The binder covers a patch of strands, loops and helix on its target, a hypothetical protein from Helicobacter. The strands present several acidic side chains around an isoleucine and a glycine, while the helical part offers a tyrosine, a glutamate and a serine.

Target sequence: MKFDKLQDKHCENIIKFLMQKKKSFILWCKIDEVSFDPPLPASILQDFRPISPFVLAGYTFESLALTERGISFEAGFGSENIGSIVEMDLSSILQIAITVGEKESVIFVRLDSKKIFVEESLEEEEMKRSMEAILSNPHNKQYL

Starting minibinder, 63 residues: MTREELAEYARRVIERAKANREKLPNPGVAIRHLEIALRDYEAGGRTSDAELEKRAELVESYL

Modelled complex:
Amino acid sequence: MKFDKLQDKHCENIIKFLMQKKKSFILWCKIDEVSFDPPLPASILQDFRPISPFVLAGYTFESLALTERGISFEAGFGSENIGSIVEMDLSSILQIAITVGEKESVIFVRLDSKKIFVEESLEEEEMKRSMEAILSNPHNKQYL
Amino acid sequence: MTREELAEYARRVIERAKANREKLPNPGVAIRHLEIALRDYEAGGRTSDAELEKRAELVESYL
Repeated sequence: MKFDKLQDKHCENIIKFLMQKKKSFILWCKIDEVSFDPPLPASILQDFRPISPFVLAGYTFESLALTERGISFEAGFGSENIGSIVEMDLSSILQIAITVGEKESVIFVRLDSKKIFVEESLEEEEMKRSMEAILSNPHNKQYL
Repeated sequence: MTREELAEYARRVIERAKANREKLPNPGVAIRHLEIALRDYEAGGRTSDAELEKRAELVESYL
């Protein structure tokens, strides 16, 4: 199983648990990968950051479903409370947070699988750079 | 509940919701969300018995 698919499964399992326990939560999502039906007006869309939160509480939480794509829920937007069905792939979810008392706790974080593989090779790059510095700097004065 | 009974239940809830739009938080969206689920269910799509029932019950709880 690829690491990204493992993370998607972890994300799904956490959401299932929160649904079972009826615990409200916050999703931090890549907004350009989220679908809105009906589409939201540009005036609302322009206010979203590239990574935006959705608060799954109250009716929005109650409307939450696991779908074949990932998840869907109903939400209202803007001062006019423009309604839309929000749907996204699990891969679009970067963090899940809950509130315990007054504190927000992050309970899921998606890690970049390319960064993990790069970290395994980073030790090799650091060793090469250290060796090059030793060989090219006999005075030990210039550390580039 | 049979598939036919569940589908009929969902249809009745949709009809009631359309007649009582003011009771729903986002009536256009709530009704369409349930209609999409029912259509998918009757077409043999991915909507399960449990999912359709849950969506119908959610809407009905406001009526």

All structures and changes in binding here are computed, not measured. Each mutant is built on the best design so far, called the reference, and compared with it. Mutations are always in the binder.

## Mutant 1: A30G

Q: Ala30, in the binder's second helix, only grazes target Tyr59 and Glu74. Should I prioritize A30G when choosing which binders to make?

A: There is no particular reason to, as predicted binding is about the same. The mutant cannot be placed reliably on the target, but the alanine methyl seems to contribute little. The starting design stays the reference.

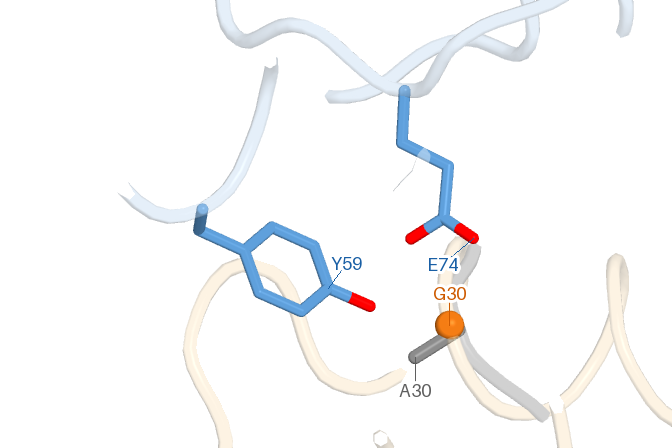
A30G, with the old side chain in gray, the new residue in orange, and target Tyr59 and Glu74 in blue. Only one of the repeated predictions is pictured each time, with dashes for its possible hydrogen bonds; the text follows the consensus of the predictions, so the two can differ.

## Mutant 2: A30G+L58P

Q: Binder Ala30 makes little contact, whereas Leu58, in the third helix, rests against target Tyr59, Glu62 and Ser63. Would A30G+L58P make the binder better?

A: Probably not; it is predicted to be worse, and its placement is uncertain. Since A30G alone is about neutral, suspicion falls on the proline, which tends to break helices.

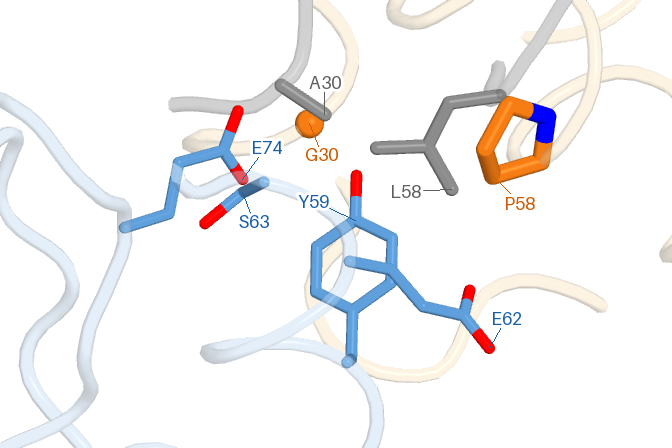
A30G+L58P with target Tyr59, Glu62, Ser63 and Glu74.

## Mutant 3: P25V

Q: Pro25, in a binder loop, lies against target Tyr59. Should P25V be considered a gain-of-binding mutation?

A: No, it is predicted to lose binding. No dependable complex emerges, but proline may both stiffen the loop and fit the aromatic ring better than valine.

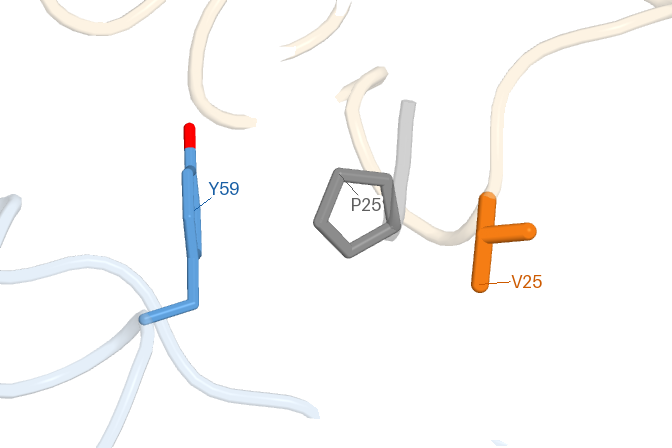
P25V, laid onto the reference pose, beside target Tyr59.

## Mutant 4: I36F

Q: Ile36, in the binder's second helix, just brushes target Asp37 and Ile85. Does I36F gain or lose affinity compared with the reference?

A: It loses predicted affinity. Its bound position is unclear, though a bulky nonpolar ring plausibly makes a poor neighbor for the target's aspartate.

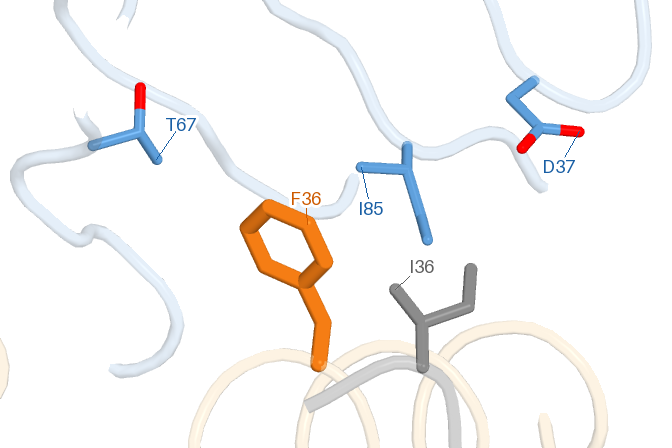
I36F with target Asp37, Thr67 and Ile85.

## Mutant 5: I36R

Q: I36R replaces the same isoleucine, with its faint contact to target Asp37 and Ile85. Does this mutant bind more tightly than the reference?

A: Yes, it is predicted to bind far more tightly. Arg36 forms salt bridges with target Asp37 and Glu87 and leans on Ile85. Its long stem and positive tip appear to suit a hydrophobic spot flanked by acids. I36R is carried forward in the new reference.

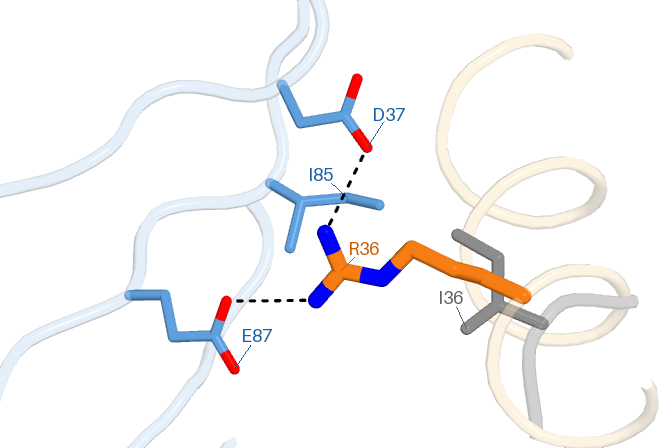
I36R with target Asp37, Ile85 and Glu87.

## Mutant 6: V29Y+H33L

Q: In the binder's second helix, Val29 sits against target Glu74, Gly83 and Ser84. Binder His33 hydrogen-bonds to target Ser72 and Glu74 and contacts Phe73 and Ile85. Could you tell me whether V29Y+H33L improves affinity?

A: No, computed affinity drops sharply. Tyr29 reaches target Ala75, Gly76 and Asn81, while Leu33 still makes contact but without hydrogen bonds. The binder shifts, and its Arg32 loses the salt bridge to target Asp37. Added bulk, lost polarity or both could be responsible.

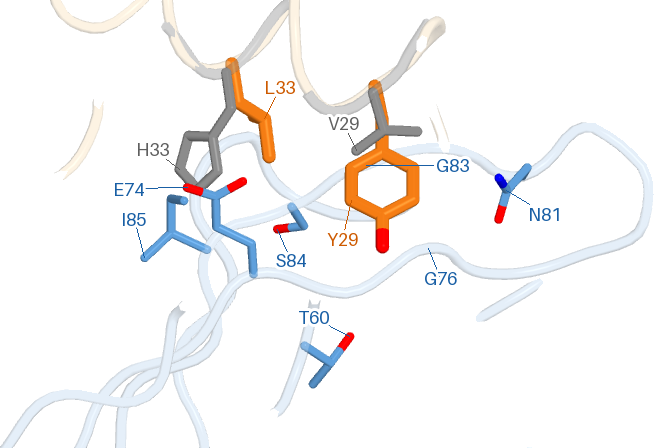
V29Y+H33L, with the old binder laid onto the new pose, near target Glu74, Asn81, Gly83 and Ile85.

## Mutant 7: V29S+R36I

Q: Binder Val29 covers target Glu74, Gly83 and Ser84, and binder Arg36 pairs with target Asp37 and Glu87. Does V29S+R36I deserve priority?

A: No, deprioritize it; predicted binding falls steeply, with no trustworthy pose. Undoing the helpful arginine probably explains much of this, and the serine's share cannot be separated.

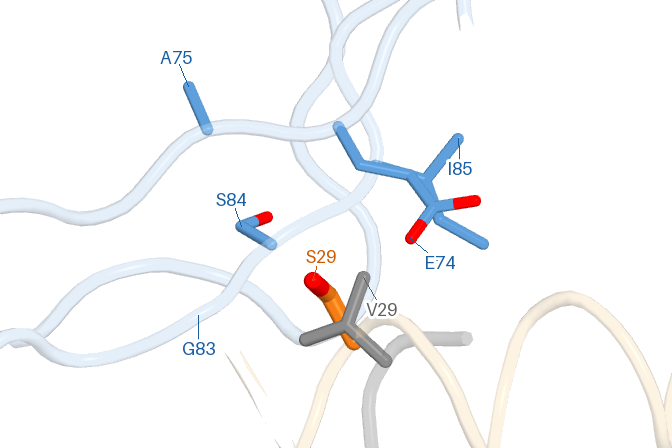
The V29S mutation with target Glu74, Gly83, Ser84 and Ile85.

## Mutant 8: R46E+E51W

Q: Binder loop residue Arg46 touches target Glu68. Glu51, in the binder's third helix, skims target Ala65, Leu66, Thr67 and Ser72. Would R46E+E51W make the binder better?

A: Probably not; it looks worse in the prediction. Trp51 settles against target Ala65 and Thr67, but Glu46 brings a negative charge close to target Glu68. Repulsion is a plausible cause, although neither mutation is tested alone.

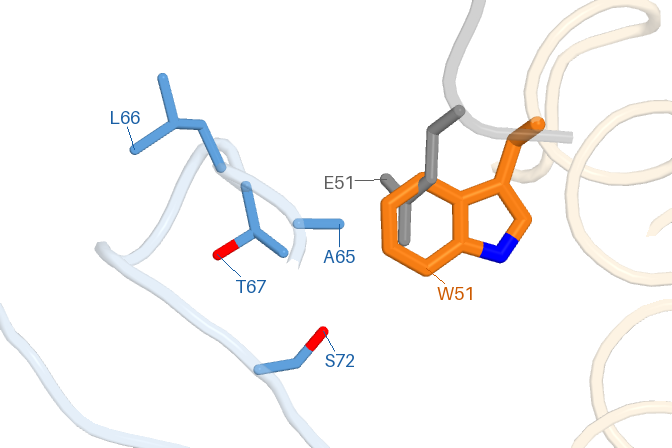
The E51W mutation with target Ala65, Leu66, Thr67 and Ser72.

## Mutant 9: H33F

Q: Binder His33 hydrogen-bonds to Ser72 and Glu74 on a target strand. Should H33F count as a gain-of-binding mutation?

A: No, a large loss of binding is predicted. The modelled complex is unreliable, but phenylalanine lacks histidine's ring nitrogens, which suggests that the hydrogen bonds matter more than aromatic character.

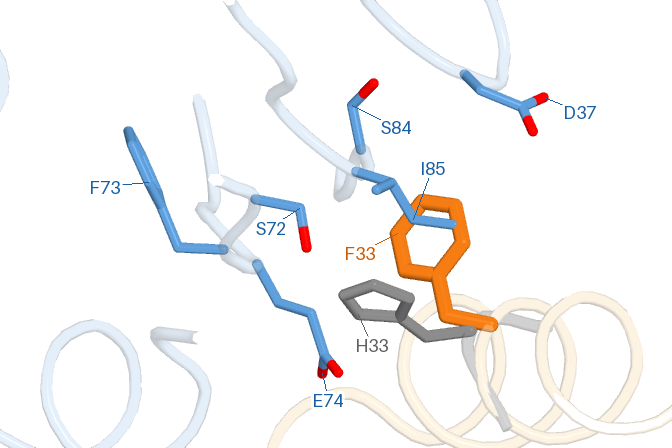
H33F, laid onto the reference pose, with target Ser72, Phe73, Glu74 and Ile85.

## Mutant 10: V29A

Q: Binder Val29 nestles against target Glu74, Gly83 and Ser84. Does V29A gain or lose affinity?

A: It is expected to lose a great deal, and its placement is unresolved. Valine's branches probably fill the space over the target's glycine, which alanine is too short to do.

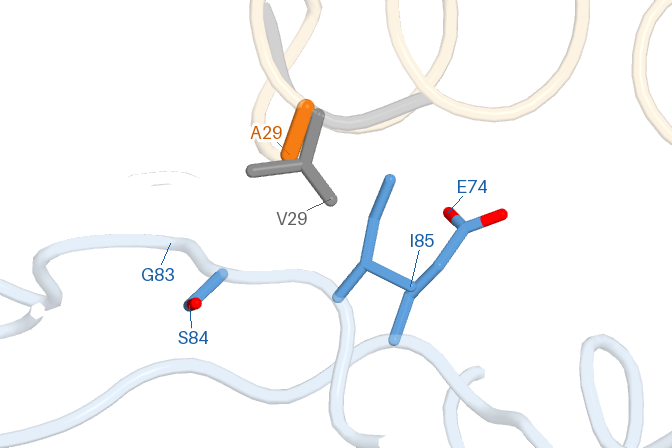
V29A, laid onto the reference pose, with target Glu74, Gly83, Ser84 and Ile85.

## Mutant 11: L58Y

Q: Binder Leu58 meets the target's helical residues Tyr59, Glu62 and Ser63. Does the L58Y mutant bind more tightly than the reference?

A: No, much less tightly, by prediction. Tyr58 keeps only target Glu62, and binder Tyr62 loses touch with target Tyr59. The larger, rigid ring seems unable to sit where leucine does.

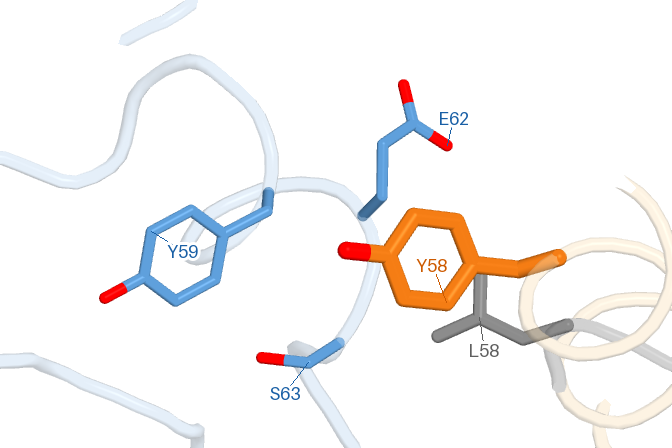
L58Y with target Tyr59, Glu62 and Ser63.

## Mutant 12: R32K+R46K

Q: Arg32, in the binder's second helix, forms a salt bridge with target Asp37 and rests on Pro38 and Ile85. Binder Arg46 contacts target Glu68. Could you say whether R32K+R46K improves affinity?

A: No, predicted affinity drops. The lysines keep most of those partners, but contact with target Pro38 goes, and binder Arg36 loses its bridge to target Asp37. Charge alone appears insufficient at one or both positions.

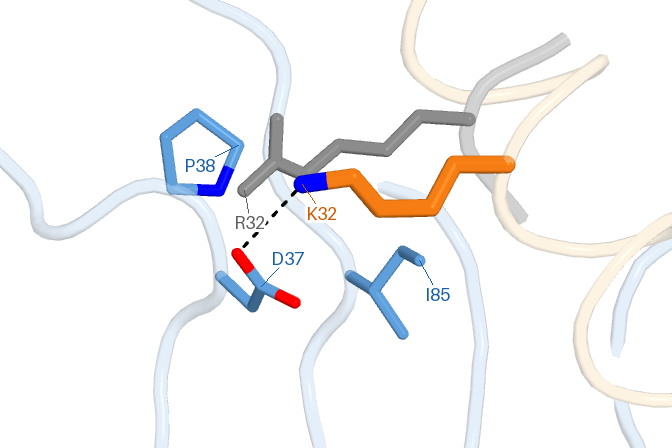
The R32K mutation with target Asp37, Pro38 and Ile85.

## Mutant 13: H33M+L58H

Q: Binder His33 bonds to target Ser72 and Glu74, while binder Leu58 lies against target Tyr59, Glu62 and Ser63. Should I prioritize H33M+L58H?

A: No; computed binding falls a long way, and no clear pose emerges. Methionine is a poor hydrogen-bond partner and histidine is more polar than leucine, so either change could hurt.

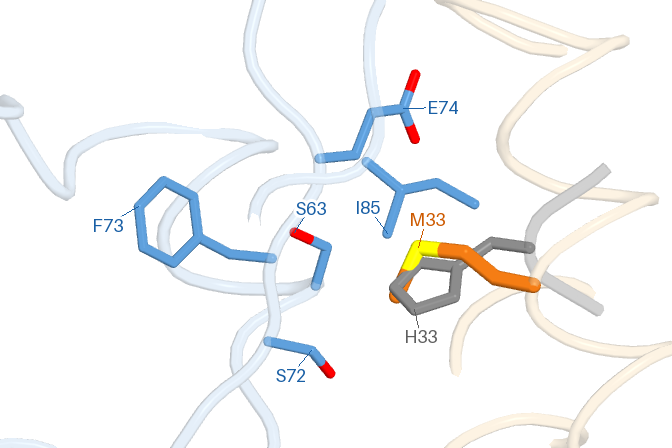
The H33M mutation with target Ser63, Ser72, Glu74 and Ile85.

## Mutant 14: R36H

Q: Binder Arg36 bridges target Asp37 and Glu87 and touches Ile85. Would R36H make the binder better?

A: Probably not; the prediction is far worse. The new contacts are uncertain, but histidine is shorter and mostly uncharged, so it is unlikely to replace the salt bridges.

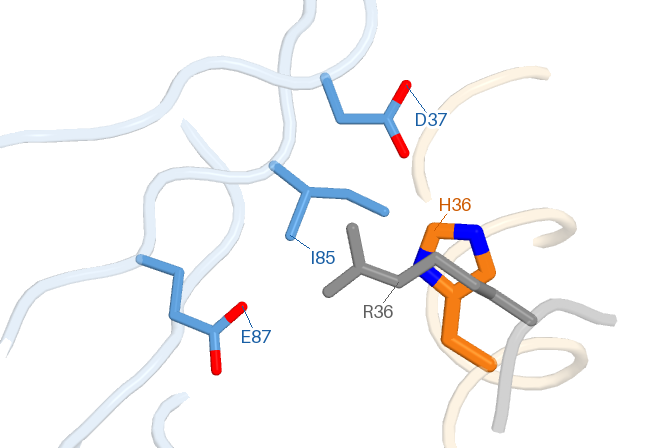
R36H with target Asp37, Ile85 and Glu87.

## Mutant 15: V29A+E51N

Q: Binder Val29 contacts target Glu74, Gly83 and Ser84, and binder Glu51 grazes the target loop around Ala65. Is V29A+E51N a gain-of-binding mutant?

A: No, it is predicted to lose binding heavily. Ala29 retains only target Ser84, and Asn51 hardly reaches target Met19, Leu64 and Ala65. V29A alone gives a large loss too, so it is the likely cause, with no evident rescue by E51N.

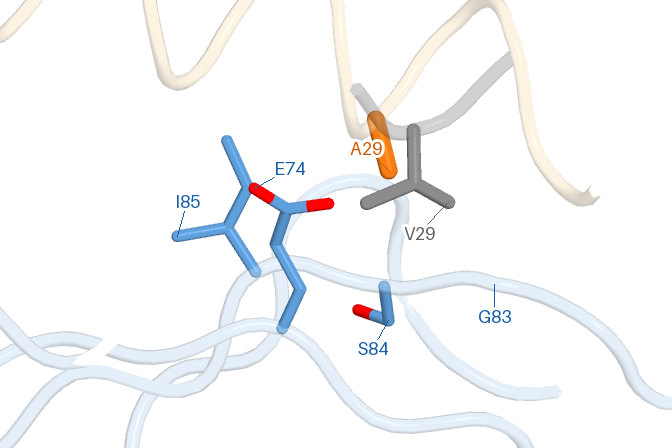
The V29A mutation with target Glu74, Gly83, Ser84 and Ile85.

## Mutant 16: H33W

Q: Binder His33 lies over target Phe73 and Ile85 while bonding to Ser72 and Glu74. Does H33W gain or lose affinity?

A: It loses much of its predicted affinity and cannot be positioned with confidence. Tryptophan can donate a hydrogen bond, but its broad, rigid ring may not present the donor where it is needed.

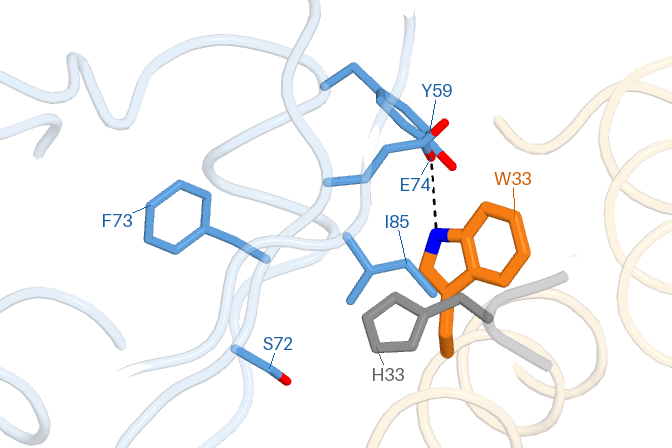
H33W with target Tyr59, Ser72, Glu74 and Ile85.

## Mutant 17: K54E

Q: Lys54, in the binder's third helix, hydrogen-bonds to the backbone of target Leu64. Does the K54E mutant bind more tightly?

A: No, it is expected to bind less tightly. Glu54 makes no lasting contact with the target, probably because a carboxylate cannot donate to a backbone carbonyl and is unwelcome near an acidic surface.

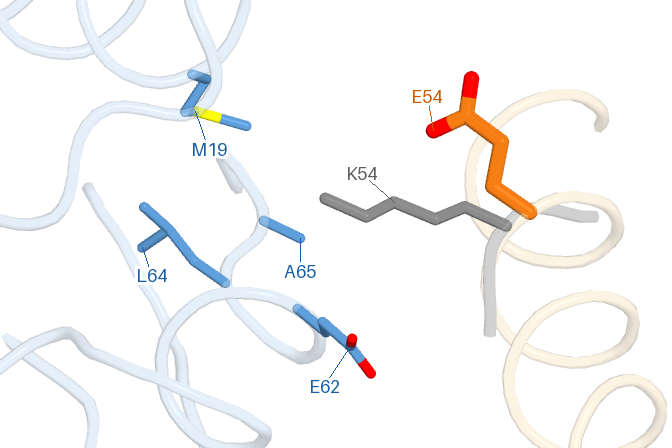
K54E with target Met19, Glu62, Leu64 and Ala65.

## Mutant 18: H33R

Q: Binder His33 has target Ser72 and Glu74 as its hydrogen-bond partners. Could you tell me whether H33R improves affinity?

A: Yes, predicted affinity improves. Arg33 keeps a hydrogen bond to target Ser72, adds one to the Ser63 backbone, and forms a salt bridge with Glu74. The binder's Pro25 and Asn26 also bond to target Asn81, though its Arg32 and Arg36 lose some packing. A flexible, charged donor seems to satisfy this polar site as the hydrophobic replacements cannot. H33R joins I36R in the reference.

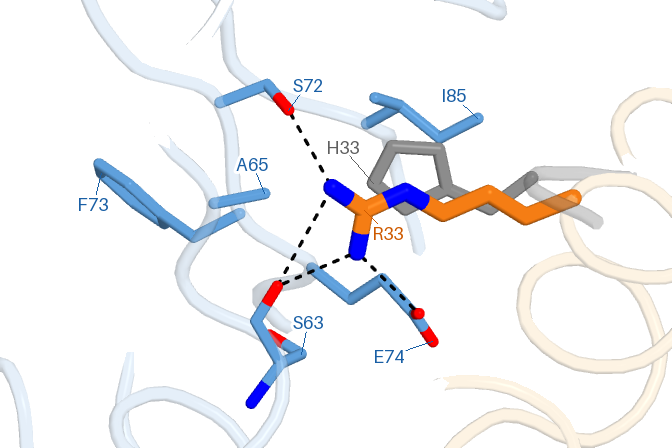
H33R with target Ser63, Ser72, Glu74 and Ile85.

## Mutant 19: Y41V+R55H

Q: Tyr41, in the binder's second helix, has no consistent target contact, and Arg55, in the third, only brushes target Ala65. Should I prioritize Y41V+R55H?

A: Yes, prioritize it; predicted binding rises. Val41 and His55 touch the target no more than their predecessors, so their contacts do not explain the gain, and neither can be credited alone. Elsewhere, binder Arg32 regains target Pro38 and Ile85, binder Arg33 bonds to the target Ser72 backbone, and the bonds to target Asn81 disappear. Both mutations are kept.

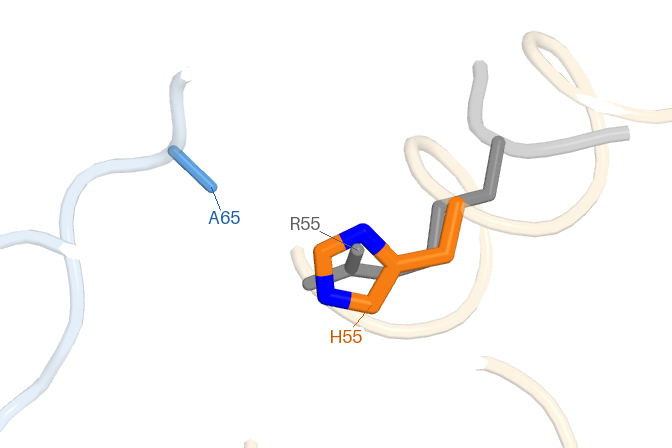
The R55H mutation beside target Ala65.

## The final design

The best design overall is H33R+I36R+Y41V+R55H. It is predicted to bind far better than the starting design, with a confidently modelled interface.

Final sequence: MTREELAEYARRVIERAKANREKLPNPGVAIRRLERALRDVEAGGRTSDAELEKHAELVESYL

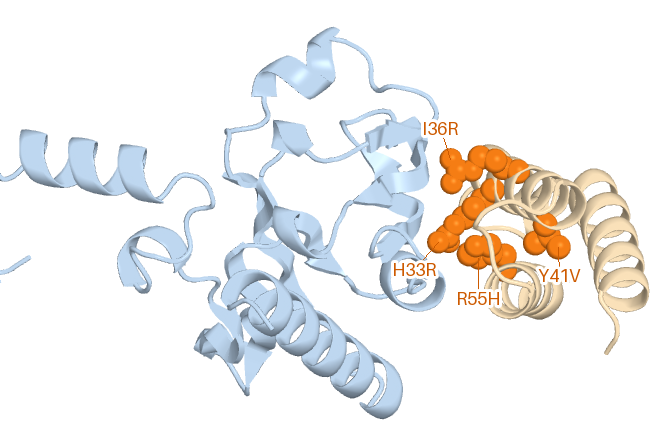
The whole final complex, with the target in pale blue, the binder in pale orange, and side chains that differ from the start as orange spheres.

## What this target wants

The predictions favor a row of arginines on the binder's second helix, facing the target's acidic strands. Binder Arg32 pairs with target Asp37, binder Arg33 with target Glu74, and binder Arg36 with target Asp37 and Glu87, while all of them lean on target Ile85. Arginine at position 36 gives the largest predicted gain.

Around this row, the predictions favor keeping modestly sized nonpolar side chains: binder Val29 over target Gly83 and Ser84, and binder Pro25 and Leu58 against target Tyr59. They also favor a donor such as binder Lys54 for the target Leu64 backbone and, less certainly, binder Arg46 beside target Glu68.

In the binder, they argue against phenylalanine or tryptophan at 33, phenylalanine or histidine at 36, alanine at 29, valine at 25, tyrosine or proline at 58, and a negative charge at 54 and probably 46.